# Shaping a minibinder against a DUF2019 protein

The starting design is a helical minibinder of 91 residues that lays its first helix across a DUF2019 domain-containing protein from Gammaproteobacteria. Every structure and binding outcome here is computed, with no experimental measurement behind it.

Target sequence: MAISEGDWNKFKELRKIALERFHLGVLSNAKSVSENEALSPVNRYRTLCRLVMGRDKDIVRIFDGFSRSWALDSLALMVAHDLLTDTELEVLSEGARDAISYAVRQPYEINWVDLPESAP

Starting binder: SLKKLYKFRFLALKKLFEVEDQIDDFPDEVREEAGEAFDRLVDAFDDVLEAETVEEAKRLARANASRIREALGDFFGDQLEEFDKLIRLLD

Folding the sequences together gives this model.
């Protein structure tokens, strides 16, 4: 189904909001990783590498589909990563909201590395 | 329905992302071949994911079934059942 012109214009605005939150979330998580003194410096470093590399893949997966044909899929991914609120989605038509209503929110978590210090 | 179609597309994309992530776990000497197999898997799914109706997606998934199975073969064979489940969502 082709996205309406109105929904396309709202998608472009929602995408800007979600992208900013994506970056702020990465920076917030990086701060938490750096400050976690329960982990060795090497495991904090390993966790930070895992974090940045994983989010670098995700930014492409969520945001690079900048087209009318993939806009609803991108919106569903933004919702699934908790980057847009239900209130913000109200700017979209009922049809667009219904089409992405299957998306279940799963906010990002830090995947901590806790390996022996001698591991690479 | 349109909701069913977009749910299928979302779950298919998520599964493809998971398979792509597995490429990093292969030894260096076969990683390029695993990447090429993944590219063929994406190619076999491309028109299915762009289908505009559930009926069209079903038809294309059936038409591409052997290509999907072959692309999964050498490197992603443990995913065969998961892809079968995914396609059955269109039923």

Near one end of that helix, the binder's Tyr6, Lys7 and Phe10 gather around target Tyr102, while binder Arg9 reaches target Asp73. Farther along, the binder's acidic Glu20, Asp21 and Asp24 face the target's basic Lys57 and Arg61. Each trial edits the best design so far, the incumbent, and its edits carry forward only if the variant takes that place.

## Trial 1

Binder Tyr6 nestles among target Leu72, Asp73, Ala99 and Tyr102, with a backbone hydrogen bond to the last, and binder Asp24 pairs with target Lys57. Do p.Tyr6Arg and p.Asp24Glu bring about stronger binding than the incumbent's?

No, predicted binding weakens sharply, and no reliable bound arrangement emerges. Arginine may suit the tyrosine's largely nonpolar surroundings poorly, though the two edits cannot be separated.

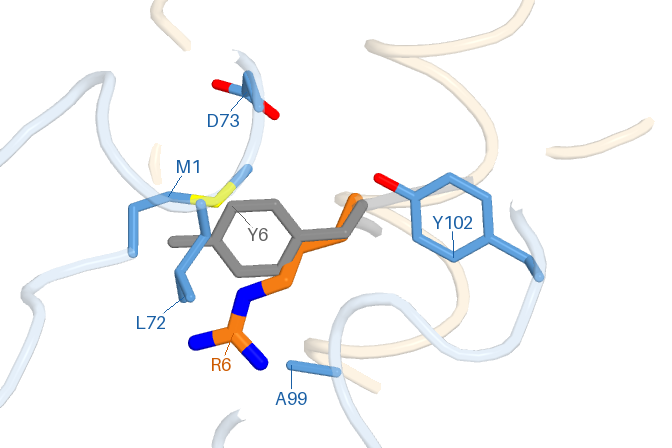
The p.Tyr6Arg edit, with the old side chain gray, the new one orange, and target residues including Leu72, Asp73 and Tyr102 blue. Each close-up shows one of several predicted models, with close polar atoms joined by dashes; the text counts only contacts that most of the models share.

## Trial 2

Binder Arg9 forms a salt bridge with target Asp73, hydrogen-bonds to the backbone of target Ser69 and leans on target Trp70. What is the expected outcome of p.Arg9Met?

Probably much diminished binding, with the binder's placement left uncertain. Methionine is long but has neither a charge nor a side-chain hydrogen-bond donor, which suggests that arginine's polar tip is what matters.

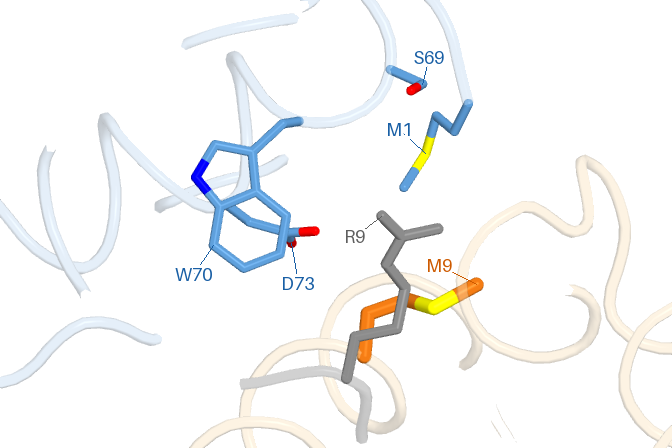
The p.Arg9Met edit beside target Ser69, Trp70 and Asp73.

## Trial 3

Binder Phe17 rests against target Arg61. How would p.Phe17Pro change the interaction?

It would greatly weaken it, according to the prediction, which finds no convincing complex. Losing the phenyl ring against arginine is a plausible cause, and proline may also distort the helix.

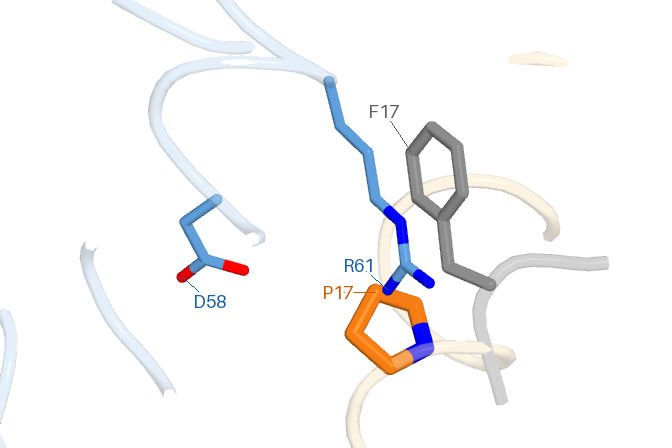
The p.Phe17Pro edit near target Asp58 and Arg61.

## Trial 4

Suppose p.Arg9Val and p.Asp24Glu were introduced, replacing the salt-bridge partners of target Asp73 and Lys57. What would happen to binding?

It would probably weaken severely, and the modelled binder has no settled position. Glutamate keeps its predecessor's charge, whereas valine does not. Given trial 2, losing the arginine could be explanation enough.

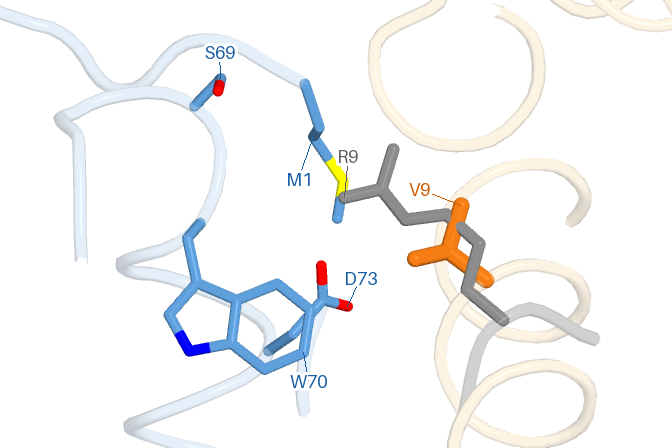
The p.Arg9Val edit beside target Ser69, Trp70 and Asp73.

## Trial 5

Binder Phe10 covers target Ala76, Leu77, Ala80 and Tyr102. Were the binder to carry p.Phe10Ile, how would it fare against the incumbent?

Likely far worse, with no trustworthy fit to inspect. Isoleucine is also hydrophobic, but it branches next to the backbone and may put bulk where this surface cannot accept it.

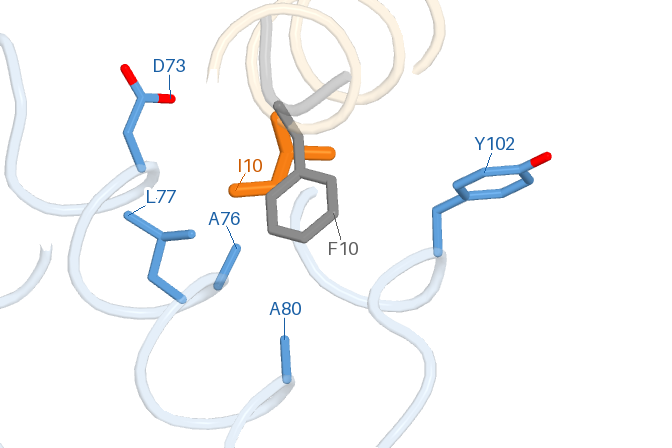
The p.Phe10Ile edit among target Ala76, Leu77, Ala80 and Tyr102.

## Trial 6

Binder Phe17 lies against target Arg61, and binder Glu20 forms a salt bridge with it. Do p.Phe17Gln and p.Glu20Phe bring about stronger binding?

No, computed binding falls steeply and the docking becomes unreliable. The target arginine loses both its original ring partner and a countercharge, and either loss could be responsible.

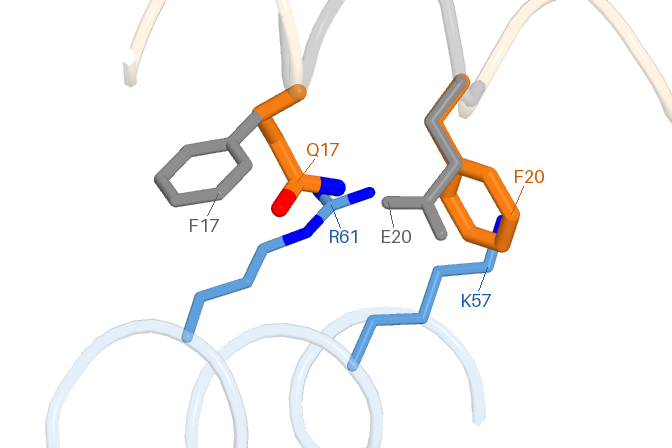
The p.Phe17Gln and p.Glu20Phe edits, laid onto the incumbent's pose by target Lys57 and Arg61.

## Trial 7

Binder Lys7 lies along target Tyr102, while binder Lys85, in the fourth helix, has no lasting target contact. What is the expected outcome of p.Lys7Arg with p.Lys85Arg?

Probably about unchanged binding, so the incumbent stays. Arg7 still meets the tyrosine and Arg85 remains uninvolved, as seems reasonable when one long, positive side chain replaces another.

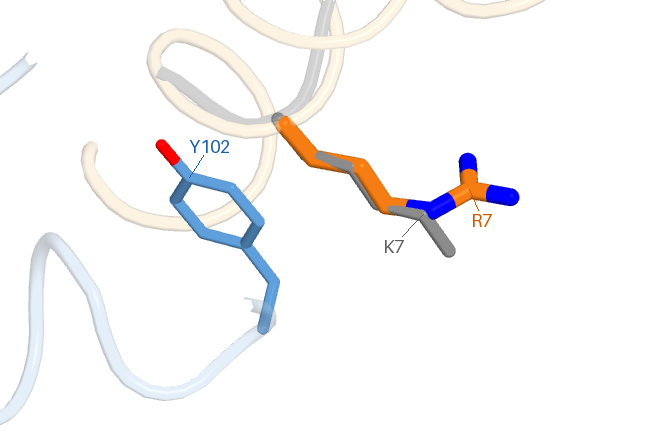
The p.Lys7Arg edit beside target Tyr102.

## Trial 8

Binder Leu13 grazes target Trp70 and Asp73, binder Leu49 brushes that same tryptophan, and the binder's loop residue Glu52 just reaches target Met1. How would p.Leu13Phe, p.Leu49Ala and p.Glu52Trp change the interaction?

They are predicted to weaken it greatly, leaving no dependable complex. Crowding from the larger rings or a gap left by alanine could contribute, but such light contacts identify no culprit.

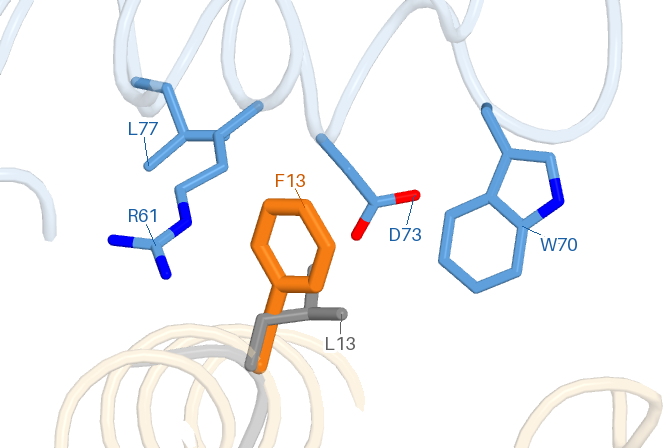
The p.Leu13Phe edit, laid onto the incumbent's pose near target Trp70, Asp73 and Leu77.

## Trial 9

Binder Arg9 engages target Ser69, Trp70 and Asp73, binder Phe17 meets target Arg61, and binder Glu50 skims the tryptophan. Suppose p.Arg9Asn, p.Phe17Asp and p.Glu50Phe were introduced. What would happen to binding?

It would probably weaken drastically, and no new contacts can be assigned. Positions 9 and 17 are each sensitive to a single edit, so either may account for this.

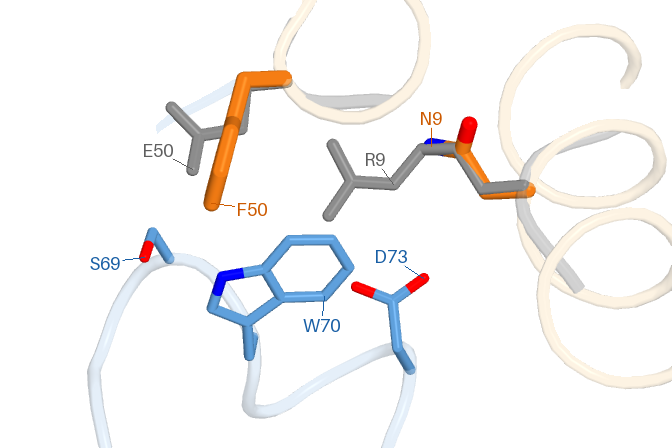
The p.Arg9Asn and p.Glu50Phe edits, laid onto the incumbent's pose by target Ser69, Trp70 and Asp73.

## Trial 10

Binder Phe10 sits on target Ala76, Leu77, Ala80 and Tyr102, while binder Ser66, in the third helix, makes no consistent contact. Were the binder to carry p.Phe10Gly and p.Ser66Ala, how would it fare?

Likely better, and this variant becomes the incumbent. Gly10 only brushes target Tyr102, and Ala66 gains no contact. Binder Tyr6 even loses its packing and hydrogen bond with that tyrosine, and binder Lys3 its hydrogen bond to target Ser101.

The contacts do not explain the gain. Removing bulk may let the helix settle differently, or alanine may steady the third helix, but neither edit is tested alone.

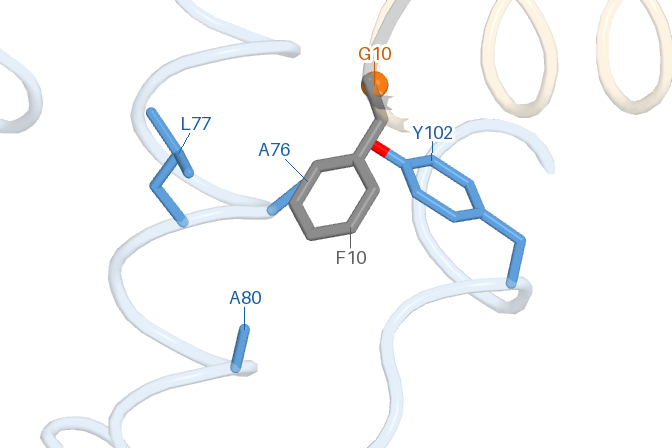
The p.Phe10Gly edit among target Ala76, Leu77, Ala80 and Tyr102.

## Trial 11

Binder Lys7 touches target Tyr102, and binder Phe17 now adds a backbone hydrogen bond to its packing against target Arg61. Do p.Lys7Arg and p.Phe17His bring about stronger binding?

No, predicted binding is far weaker, without a credible bound structure. Because Arg7 is tolerated in trial 7, suspicion falls on histidine, whose smaller, more polar ring may be a poor substitute for phenylalanine's.

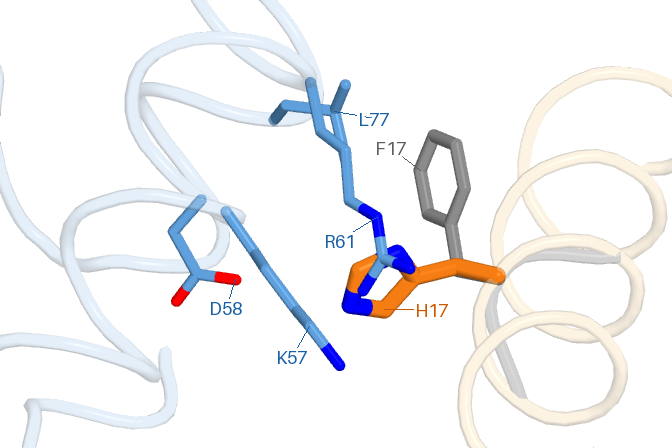
The p.Phe17His edit, laid onto the incumbent's pose near target Lys57, Asp58 and Arg61.

## Trial 12

Binder Lys3 now rests on target Asp98, while binder Leu5 has no regular target partner. How would p.Lys3Met and p.Leu5Glu change the interaction?

They would weaken it, by the prediction. Met3 keeps the contact and Glu5 reaches target Met1, but binder Leu13 and Leu49 come away from target Trp70, and Leu13 also from target Asp73. That loosening may be the cost, as may removing a positive charge beside an aspartate.

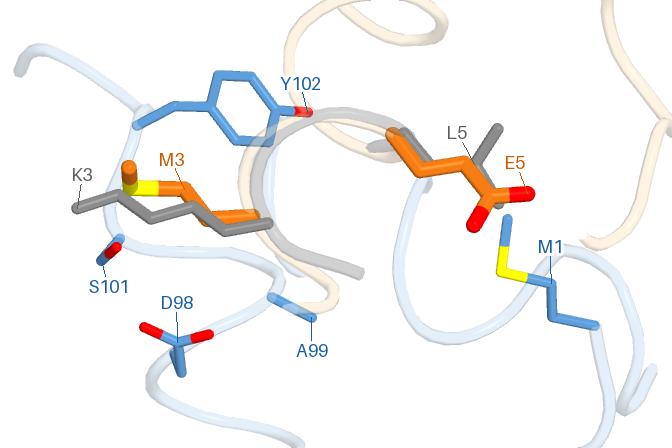
The p.Lys3Met and p.Leu5Glu edits near target Met1, Asp98 and Tyr102.

## Trial 13

Binder Leu49 reaches from the second helix to target Trp70. Suppose p.Leu49Phe were introduced. What would happen to binding?

It would likely improve, and the edit joins the incumbent. Phe49 lies against the same tryptophan, although binder Glu50 no longer does. A broad aromatic face probably matches the indole ring better than leucine's branched tip.

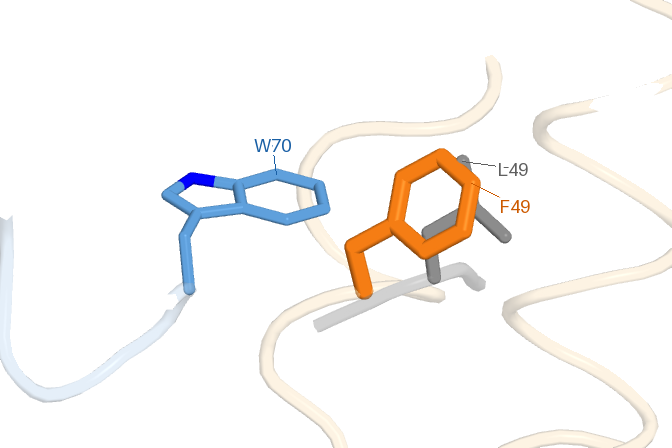
The p.Leu49Phe edit beside target Trp70.

## Trial 14

Binder Asp43, also in the second helix, has no persistent target contact. Were the binder to carry p.Asp43Glu, how would it fare?

Likely on par with the incumbent, which is retained. Glu43 keeps the charge and finds no target partner, so its extra length seems immaterial.

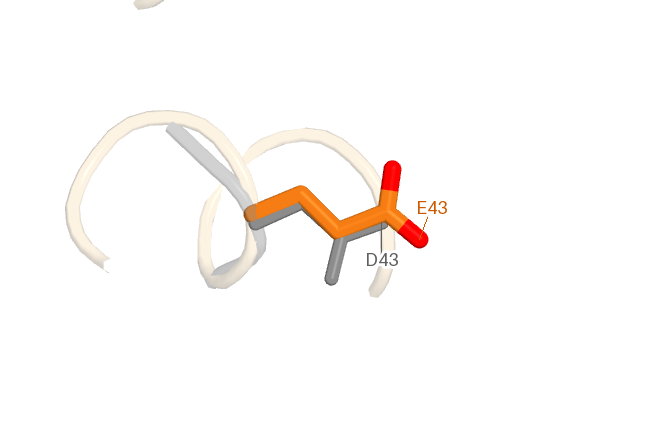
The p.Asp43Glu edit, with no target residue close enough to draw.

## Trial 15

Binder Glu32 sits earlier in that helix, with no stable hold on the target. Does p.Glu32Gly bring about stronger binding?

No, computed binding roughly matches the incumbent's, and the edit is dropped. Gly32 likewise stays out of the interface, and any added flexibility appears tolerable.

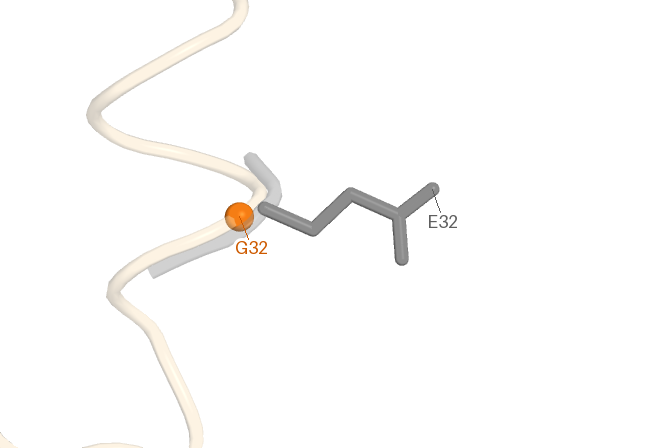
The p.Glu32Gly edit, with no target residue in drawing range.

## Trial 16

Binder Lys3 lies against target Asp98 and Tyr102, and binder Glu20 pairs with target Arg61. What is the expected outcome of p.Lys3His with p.Glu20Asp?

Probably greatly diminished binding, with no well-defined placement. Aspartate keeps the charge but is one carbon shorter, perhaps too short for the salt bridge. The histidine may contribute too.

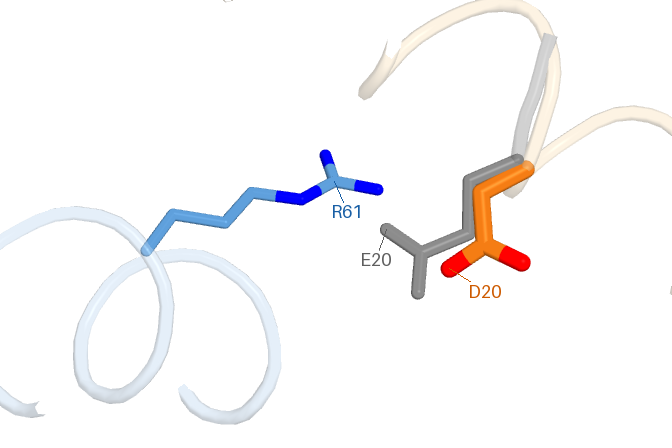
The p.Glu20Asp edit, laid onto the incumbent's pose beside target Arg61.

## Trial 17

Binder Leu16, Asp39 and Val54 lie in the first, second and third helices, none in sustained contact with the target. How would p.Leu16Ile, p.Asp39Arg and p.Val54Ser change the interaction?

They are predicted to strengthen it, and all three enter the incumbent. The new residues have no lasting target partners either, so contacts offer no explanation. An indirect effect on the binder's fold or charge is possible.

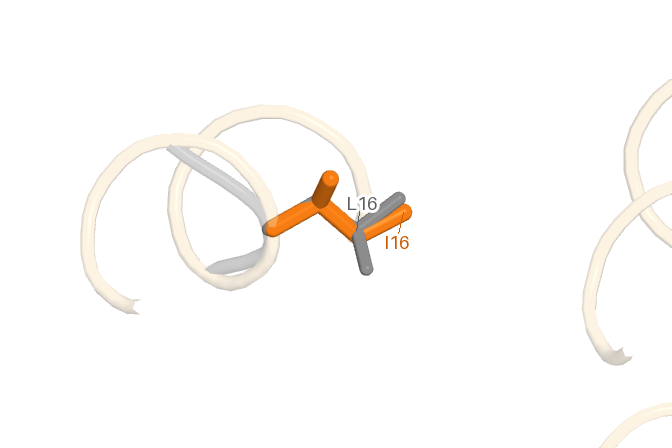
The p.Leu16Ile edit, with no target residue near enough to show.

## Trial 18

The binder's Lys7 meets target Tyr102, its Arg9 holds target Ser69 and Asp73, and its Glu20 bridges to target Arg61. Suppose p.Lys7Val, p.Arg9Val and p.Glu20Tyr were introduced. What would happen to binding?

It would probably weaken a great deal, and the model offers no secure fit. Removing two salt bridges is a likely reason, though each edit's share is unknown.

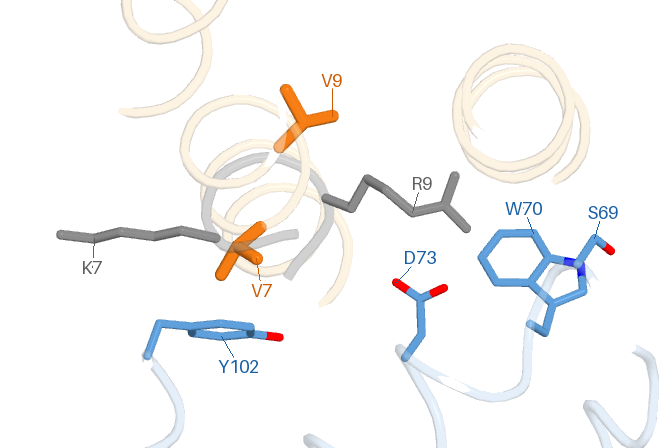
The p.Arg9Val and p.Lys7Val edits, laid onto the incumbent's pose by target Ser69, Trp70, Asp73 and Tyr102.

## What the target wants

The best design overall comes from trial 17 and is predicted to bind far better than the start. It carries p.Phe10Gly, p.Leu16Ile, p.Asp39Arg, p.Leu49Phe, p.Val54Ser and p.Ser66Ala.

Final binder: SLKKLYKFRGLALKKIFEVEDQIDDFPDEVREEAGEAFRRLVDAFDDVFEAETSEEAKRLARANAARIREALGDFFGDQLEEFDKLIRLLD

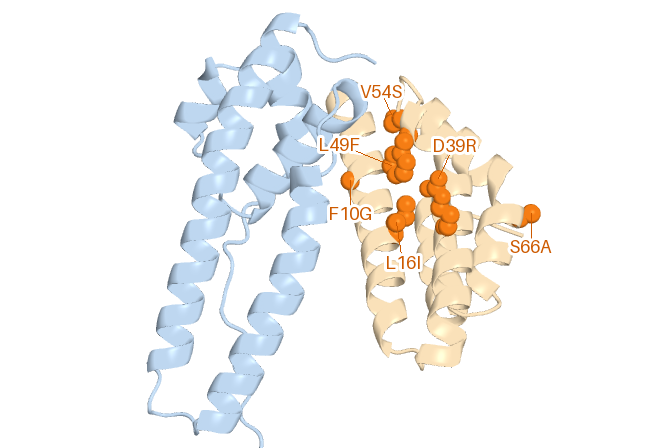
The whole final complex, with the target pale blue, the binder pale orange, and side chains that differ from the start as orange spheres.

The predictions favor keeping the first helix's anchors. The clearest are binder Arg9, whose charged tip engages target Asp73 and the Ser69 backbone, and binder Phe17, whose ring lies on target Arg61. The binder's Glu20, Asp21 and Asp24 supply acids for target Lys57 and Arg61, though none is tested alone.

At the other end, binder Tyr6 packs among target Leu72, Asp73 and Ala99 and has regained its contacts with target Tyr102, flanked by the binder's Leu2, Lys3 and Lys7. Around target Trp70, the predictions favor nonpolar cover from binder Leu13 and an aromatic ring at position 49, the only gain traced to a single edit.

They disfavor replacing binder Arg9 or Phe17, and placing isoleucine at position 10, where glycine is accommodated. With less certainty, they also argue against putting a charge in place of binder Tyr6, and against shortening or neutralizing binder Glu20.